Mutating a nanobody against a squalene cyclase N-terminal domain

The surface this nanobody covers is mostly helical, with a loop running through it, and mixes aromatic and other hydrophobic side chains with charged ones. It belongs to a squalene cyclase N-terminal domain-containing protein from a marine sediment metagenome.

Target sequence: MKALLDLLTERQRQSGMWSADHDDGHTSQDWDRFIRCRLDEFYSDNPGGGTTPERRRRELMIHIAALALAALEADDRGGLAMRT

Starting nanobody: EVQLVESGGGLVRAGGSLRLSCAASLRNVDLSIYAMGWFRQDPGKEREFVAAISLRGGLPSYPDSVKGRFTISKDNARNAVYLQMNNLKPEDTAVYYCAVFEEYSYNLDDNAYWGQGTQVTVSS

Backbone model:
């Protein structure tokens, strides 16, 4: 339950900035790139105080899952998410 | 390597218009994954999203509170974005910040490049 709620909360935050029309224009390579960027940022960051490695890891997983969900939602609307 | 300079703020009566500009130095930035945008903040409140545009595709985005009144545009030749603000209301009074950030980035306070801000004041 909490994991799904955290995922949907992040999806709502993303959709507040990025419209369905914006998301529908992204191809599979675009979604892959956005996910890869989150992973690259995580492994290259040196976060200061105020968080733990475990909390940072959970946040990364939530953000990656929300991007995957956004891509699926775009595909359901007929967007470019599954085009290569 | 990213530097941002906002301009165009000021005092205007309700119903009026202002155009904000943000010039950016984007050397060594992968434009295919970045956006530029505008945020605003009153003292003591959370920063509020105002507008964003993807640097690769040029598709603008807005919250409902400004949709239809504000327009973001970009000029890739000048590495600049503009925010045209029409039908301004006293509620639009804030410091407006330009930002450069990766699309879908989280925790923009730490992961975005921010300008120093420009004051917009809308009097009734």
């Amino acid at each position: 339950m909490k994991a799904l709620l955290d995922l949907l909360t992040e999806r709502q935050r993303q959709s507040g900035m990025w419209s369905a029309d914006h998301d529908d224009g992204h191809t599979s390579q675009d979604w892959d790139r956005f996910i890869r960027c989150r992973l690259d940022e995580f492994y290259s960051d040196n976060p200061g105080g105020g968080t733990t490695p475990e909390r940072r890891r959970r946040e990364l997983m939530i953000h990656i899952a929300a991007l995957a969900l956004a891509a699926l939602e775009a595909d359901d609307r007929g967007g470019l998410a599954m085009r290569t | 390597e990213v530097q941002l300079v906002e301009s165009g703020g000021g005092l205007v009566r309700a119903g009026g218009s202002l155009r904000l500009s943000c010039a950016a130095s984007l050397r060594n930035v992968d434009l295919s994954i970045y956006a530029m945008g505008w945020f605003r903040q009153d003292p003591g409140k959370e920063r509020e999203f105002v507008a964003a545009i993807s640097l690769r595709g040029g598709l603008p985005s807005y919250p409902d509170s400004v949709k239809g009144r504000f327009t973001i545009s970009k000029d890739n030749a000048r590495n600049a974005v503009y925010l045209q603000m029409n039908n301004l209301k006293p509620e639009d009074t804030a410091v407006y910040y330009c930002a450069v950030f990766e699309e879908y980035s989280y925790n923009l306070d730490d992961n975005a490049y921010w300008g120093q801000g420009t004051q917009v004041t809308v009097s009734s």

All structures and binding outcomes here are computed, and none has been checked by experiment. Numbering is sequential along each chain, not by an antibody scheme. Every mutation is in the binder, and each mutant is compared with the template, meaning the best design so far.

1. Y104M changes a CDR3 tyrosine that lies against the target's Gln14, Trp18, Trp31, Phe34 and Leu67 and hydrogen-bonds to its Asp23 and His26. With Y104M in place, the binder is predicted to underperform the template. Methionine still reaches the hydrophobic residues but loses Gln14 and the hydrogen bonds. A flexible chain probably fills this aromatic pocket less well than a flat ring.

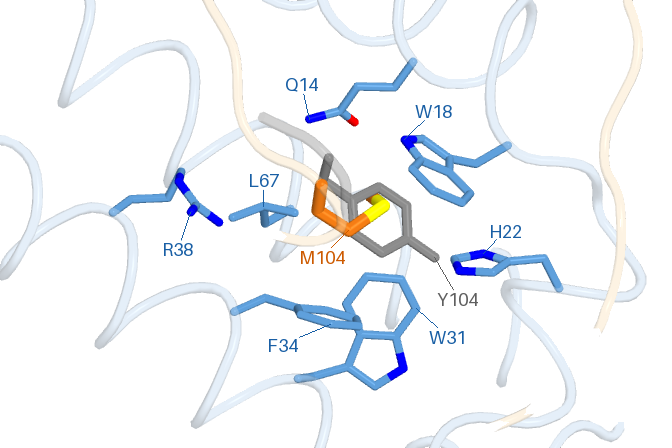
Y104M among the target's Trp18, Trp31, Phe34 and Leu67, with the old side chain gray, the new one orange and target residues blue. Only one of the repeated predictions is pictured each time, with dashes for its possible hydrogen bonds; the text follows the consensus of the predictions, so the two can differ.

2. Y106P replaces a CDR3 tyrosine resting on the target's Arg38 and His63. This variant is expected to bind more strongly, and it becomes the template. Proline keeps only the His63 contact, while the binder's Ser61 picks up the target's Trp18 and the backbone of its Ser19. Proline restricts backbone motion, so it may steady the loop in a useful shape.

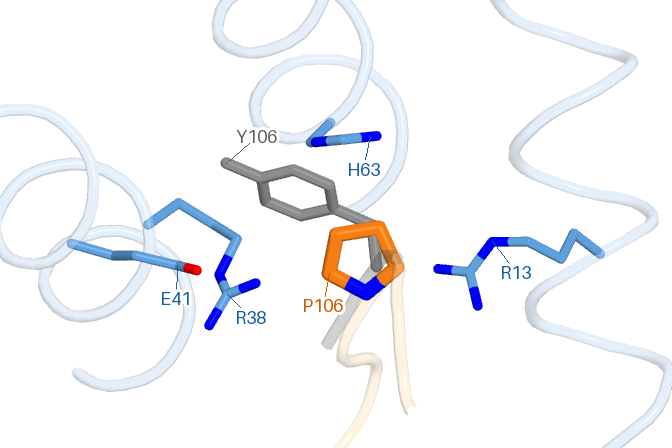
Y106P with the target's Arg38 and His63.

3. S32D alters a CDR1 serine that touches the target's Arg33. The mutation seems not to matter for predicted binding, so Ser32 stays. Aspartate does form a salt bridge with Arg33, but the binder's Ser61 loses its recently gained contacts. The new ion pair may only just repay the cost of taking water off both charges.

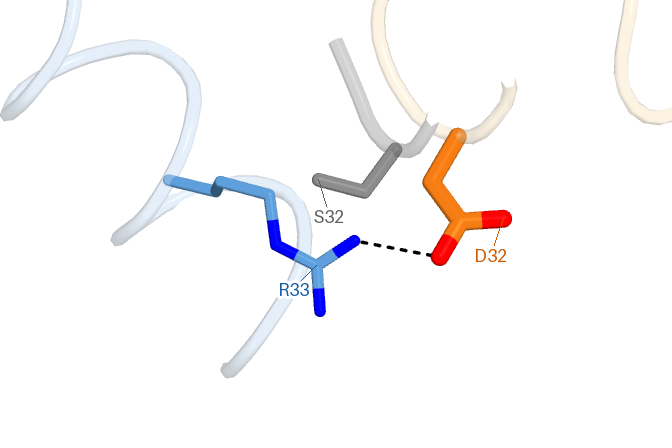
S32D beside the target's Arg33.

4. Y104F removes the hydroxyl from the pocket tyrosine, which hydrogen-bonds to the target's Asp23 and His26. With Y104F in place, the binder should match the template in modelled binding, and tyrosine is kept. Phenylalanine gives up those bonds but still packs against the target's Gln14, Trp18, Trp31, Phe34 and Leu67. Taken with the methionine result, this suggests that the ring matters more than the hydroxyl.

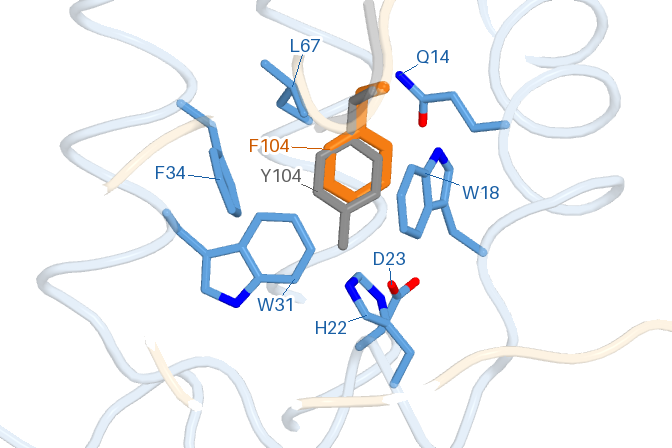
Y104F among the target's Trp18, Asp23, Trp31 and Phe34.

5. L59I swaps a CDR2 leucine whose backbone hydrogen-bonds to the target's His22. The variant is predicted to bind on par with the template and is not carried forward. Isoleucine leans on the target's Asp21 and His22 instead, apparently an even trade between similar hydrophobic side chains.

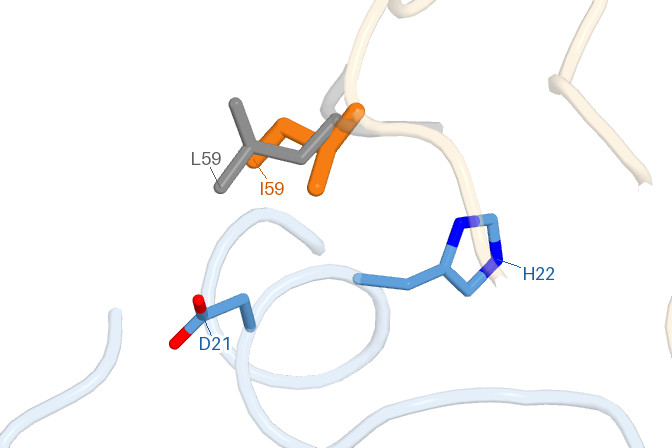
L59I next to the target's Asp21 and His22.

6. G57K adds a side chain at a CDR2 glycine with no lasting target contact. The mutation seems to help predicted binding and joins the template. Lysine hydrogen-bonds to the backbone of the target's Gly25 and forms a salt bridge with its Asp30, which the binder's Arg56 releases. The binder's Tyr104 also loses its bond to the target's His26. A long, positive side chain likely suits this spot because it reaches both a backbone carbonyl and an acid.

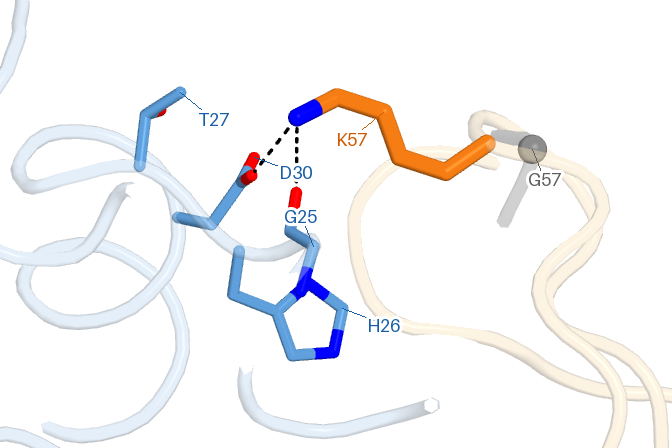
G57K with the target's Gly25, His26, Thr27 and Asp30.

7. D110E lengthens a CDR3 aspartate that makes no consistent contact with the target. With D110E in place, computed binding is about level with the template, which stays as it is. Glutamate does not engage the target either, and losing a hydrogen bond between the binder's Asn111 and the target's Glu41 has no evident cost.

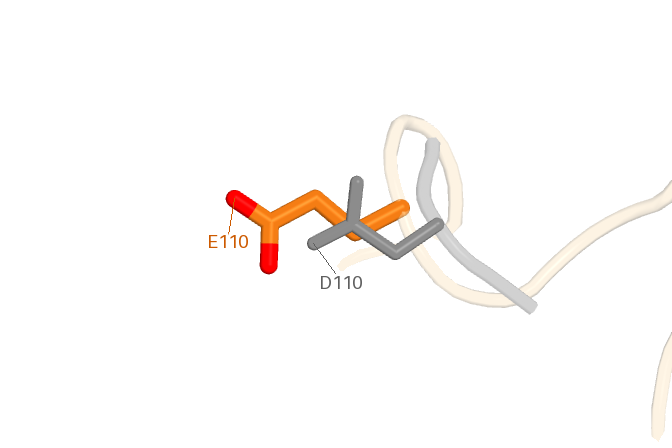
D110E, with no target residue near enough to draw.

8. L59I is tried on the template containing Lys57, where Leu59 lies against the target's His22 and Gly25. The variant is expected to bind about as well as the template, so leucine remains. Isoleucine holds His22 but lets go of Gly25. The position seems indifferent to where the side chain branches.

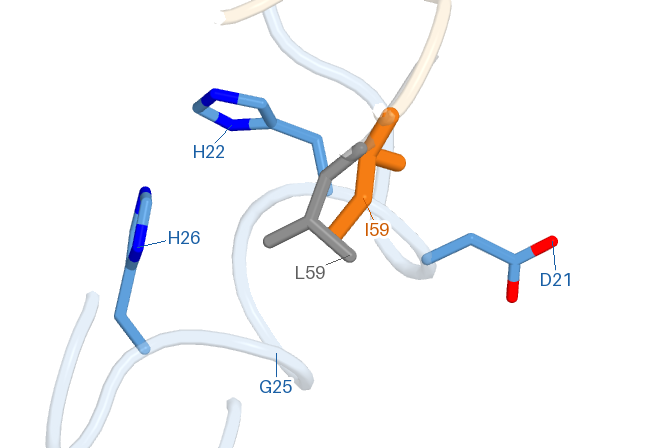
L59I near the target's His22 and Gly25.

9. S61R replaces a CDR2 serine that hydrogen-bonds to the backbone of the target's Met17 and Ser19, and to the Ser19 side chain. The mutation hurts predicted binding badly and is dropped. Arginine instead bonds to the backbone of the target's Ser15 and lies along Met17. The binder's Ala52 loses the target's Trp18, and its Ile33 loses the target's Cys37. Arginine is probably too bulky for this close approach and shifts the whole binder.

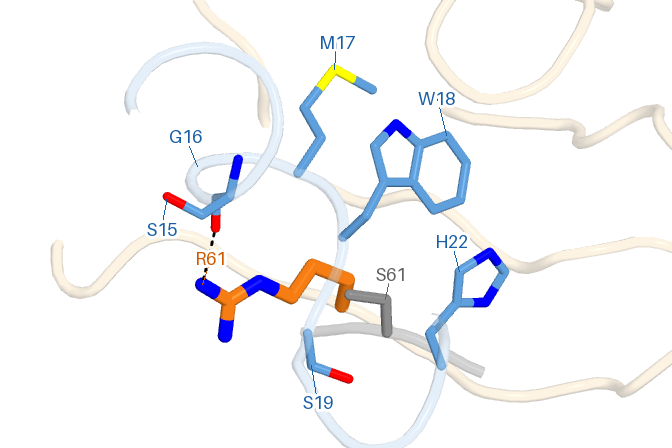
S61R along the target's Ser15, Met17, Trp18 and Ser19.

10. S105D changes a CDR3 serine whose backbone hydrogen-bonds to the target's Arg13. With S105D in place, the binder is predicted to match the template, and serine stays. Aspartate keeps the same bond, as one might expect of a contact that does not use the side chain.

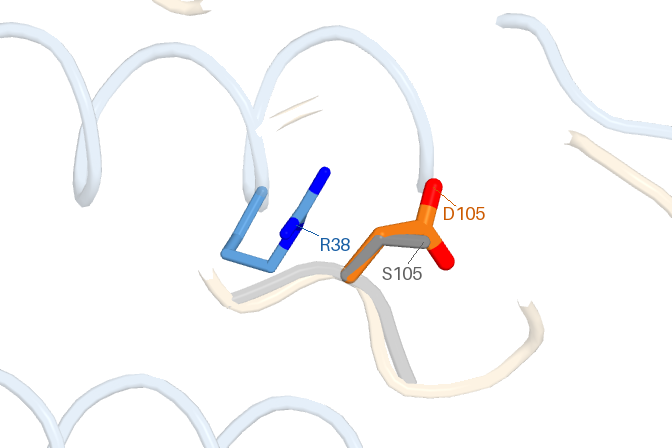
S105D with the target's Arg38.

11. K57R exchanges the lysine that reaches the target's Gly25 backbone and Asp30. The variant should show modelled binding similar to the template's, so lysine is retained. Arginine preserves the salt bridge and hydrogen-bonds to the target's Thr27 in place of Gly25. Either long, positive side chain appears able to do the job.

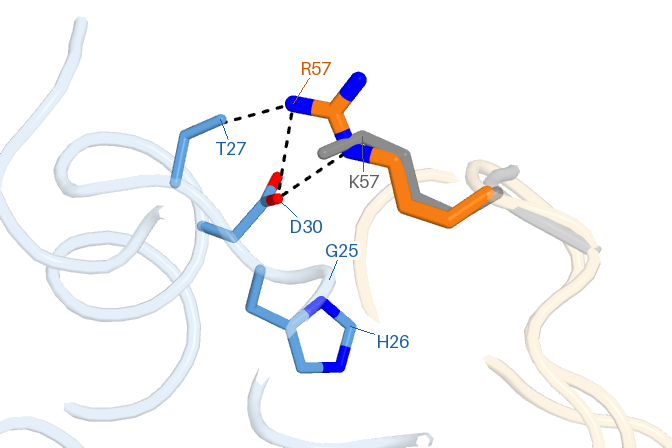
K57R with the target's Gly25, Thr27 and Asp30.

12. R56G strips away a CDR2 arginine that sits close to the like charge of the target's Arg33. The mutation makes little difference to predicted binding and is not kept. Glycine has no stable contact, and the binder's Lys57 adds a hydrogen bond to the target's Thr27. With Lys57 serving the target's Asp30, Arg56 seems dispensable, and its repulsion seems mild.

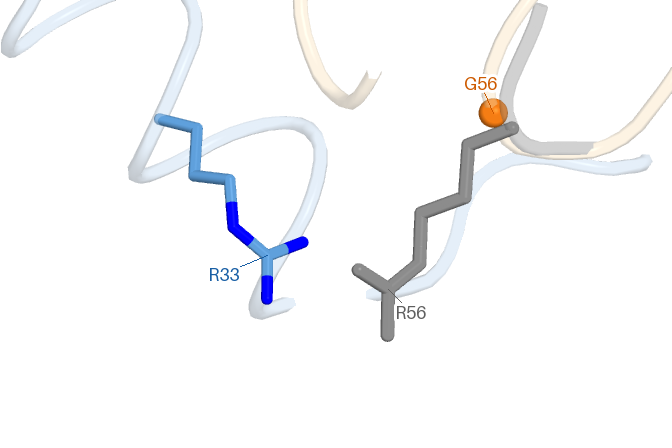
R56G near the target's Arg33.

13. A35V enlarges a CDR1 alanine that sits against the target's Trp18. With A35V in place, the binder is predicted to fall behind the template, so alanine stays. Valine still touches Trp18, but the binder's Ile33 loses the target's Phe34 and its Tyr104 loses the target's Gln14. The extra methyl groups likely crowd a snug fit and push neighbouring contacts apart.

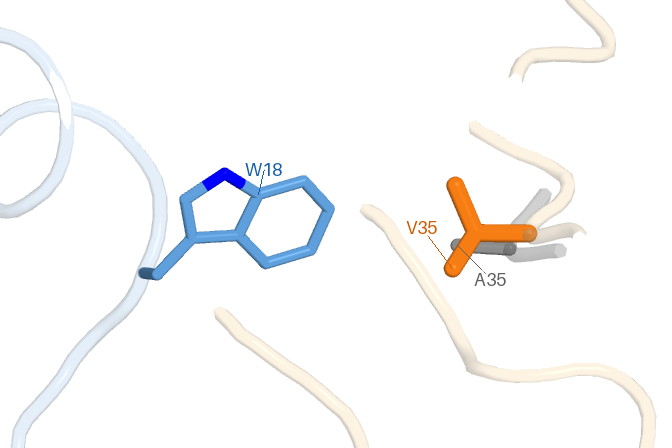
A35V against the target's Trp18.

14. Y104V puts a short, branched residue in place of the tyrosine that spans the target's Trp18, Trp31, Phe34 and Leu67 and bonds to its Asp23. The variant is expected to bind far more weakly and is discarded. Valine retains the target's Gln14, Trp31, Phe34 and Leu67 but no longer reaches Trp18, His22, Asp23 or His26. The adjacent CDR3 contacts rearrange too, with the binder's Pro106 leaving the target's His63. Valine presumably leaves much of the pocket empty, which fits the trend from aromatic rings through methionine.

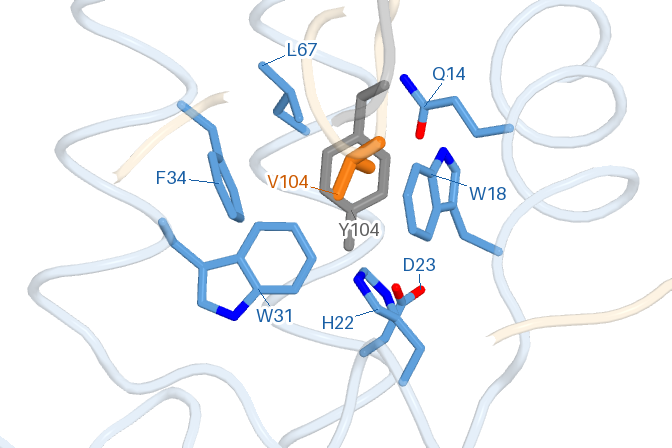
Y104V among the target's Trp18, Trp31, Phe34 and Leu67.

15. S61G removes the serine side chain that hydrogen-bonds to the target's Met17 and Ser19. The mutation seems to hurt predicted binding, and Ser61 is kept. Glycine only grazes the target's Met17 and Trp18, and the binder's framework Phe39 comes off Met17. Since arginine also fares poorly, the position probably needs both a small size and a hydrogen-bonding group.

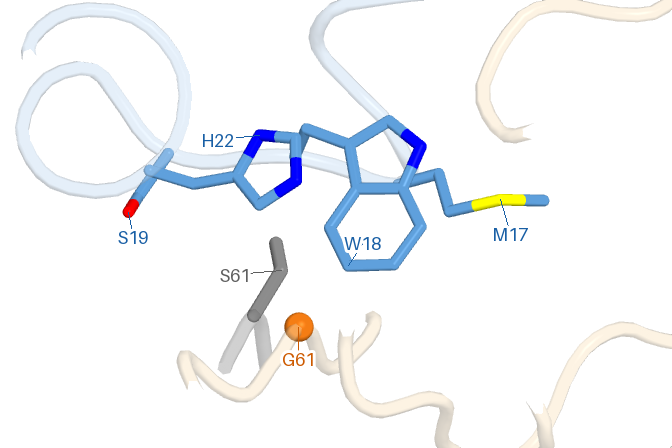
S61G beside the target's Met17, Trp18 and Ser19.

16. M36I+E102K+S105D combines a CDR1 mutation with two in CDR3. Met36 has no regular target contact, and Ser105 bonds through its backbone to the target's Arg13. Glu102 touches the target's Cys37 and pairs with its Arg38, but lies near its like-charged Glu41. With all three in place, the binder is predicted to outbind the template and replaces it. Lys102 keeps Cys37 and both packs against Glu41 and forms a salt bridge with it, at the price of sitting near Arg38. Asp105 keeps its backbone bond but lies near Glu41, and Ile36 stays out of contact. The charge reversal is a plausible contributor, as S105D alone was neutral, but neither E102K nor M36I is tested separately, so the gain belongs to the set.

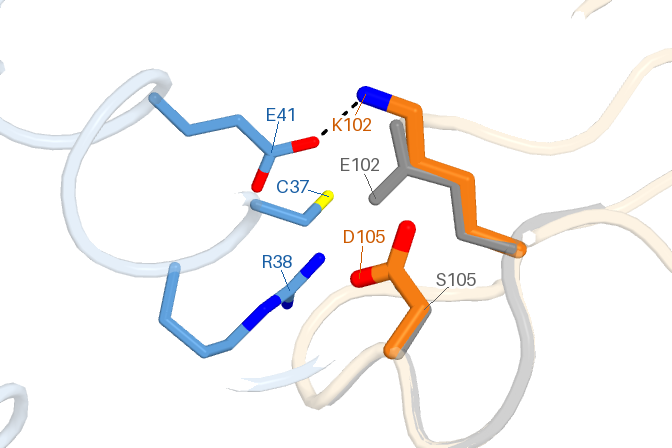
E102K+S105D with the target's Cys37, Arg38 and Glu41.

The best design overall carries M36I+G57K+E102K+S105D+Y106P. It is predicted to bind far better than the starting nanobody, with a confidently modelled interface.

Final sequence: EVQLVESGGGLVRAGGSLRLSCAASLRNVDLSIYAIGWFRQDPGKEREFVAAISLRKGLPSYPDSVKGRFTISKDNARNAVYLQMNNLKPEDTAVYYCAVFKEYDPNLDDNAYWGQGTQVTVSS

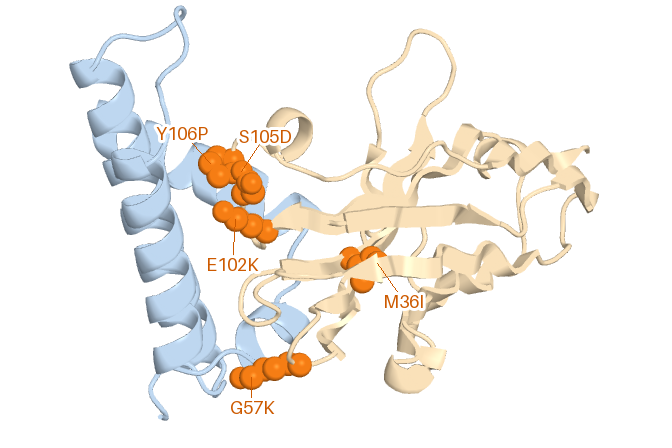
The whole final complex, with the target pale blue, the binder pale orange and side chains that differ from the start as orange spheres.

For this target, the predictions favor an aromatic ring at binder position 104, either tyrosine or phenylalanine, filling the pocket lined by the target's Trp18, Trp31, Phe34 and Leu67. They favor a small alanine at 35 against the target's Trp18, and a small, hydrogen-bonding serine at 61 beside its Met17 and Ser19. The binder's Phe39, Phe49 and Phe101 cover the target's Met17, and its Ile33 and Glu103 touch the target's Phe34, though these positions are never varied.

Around that core, the predictions favor lysine or arginine at 57 facing the target's Asp30, and proline at 106. Lysine at 102, facing the target's Glu41, is supported only together with Ile36 and Asp105. Binder positions 32, 56, 59, 105 and 110 tolerate the substitutions tried. The things to avoid are smaller or non-aromatic residues at 104, extra bulk at 35 or 61, and loss of the hydroxyl at 61.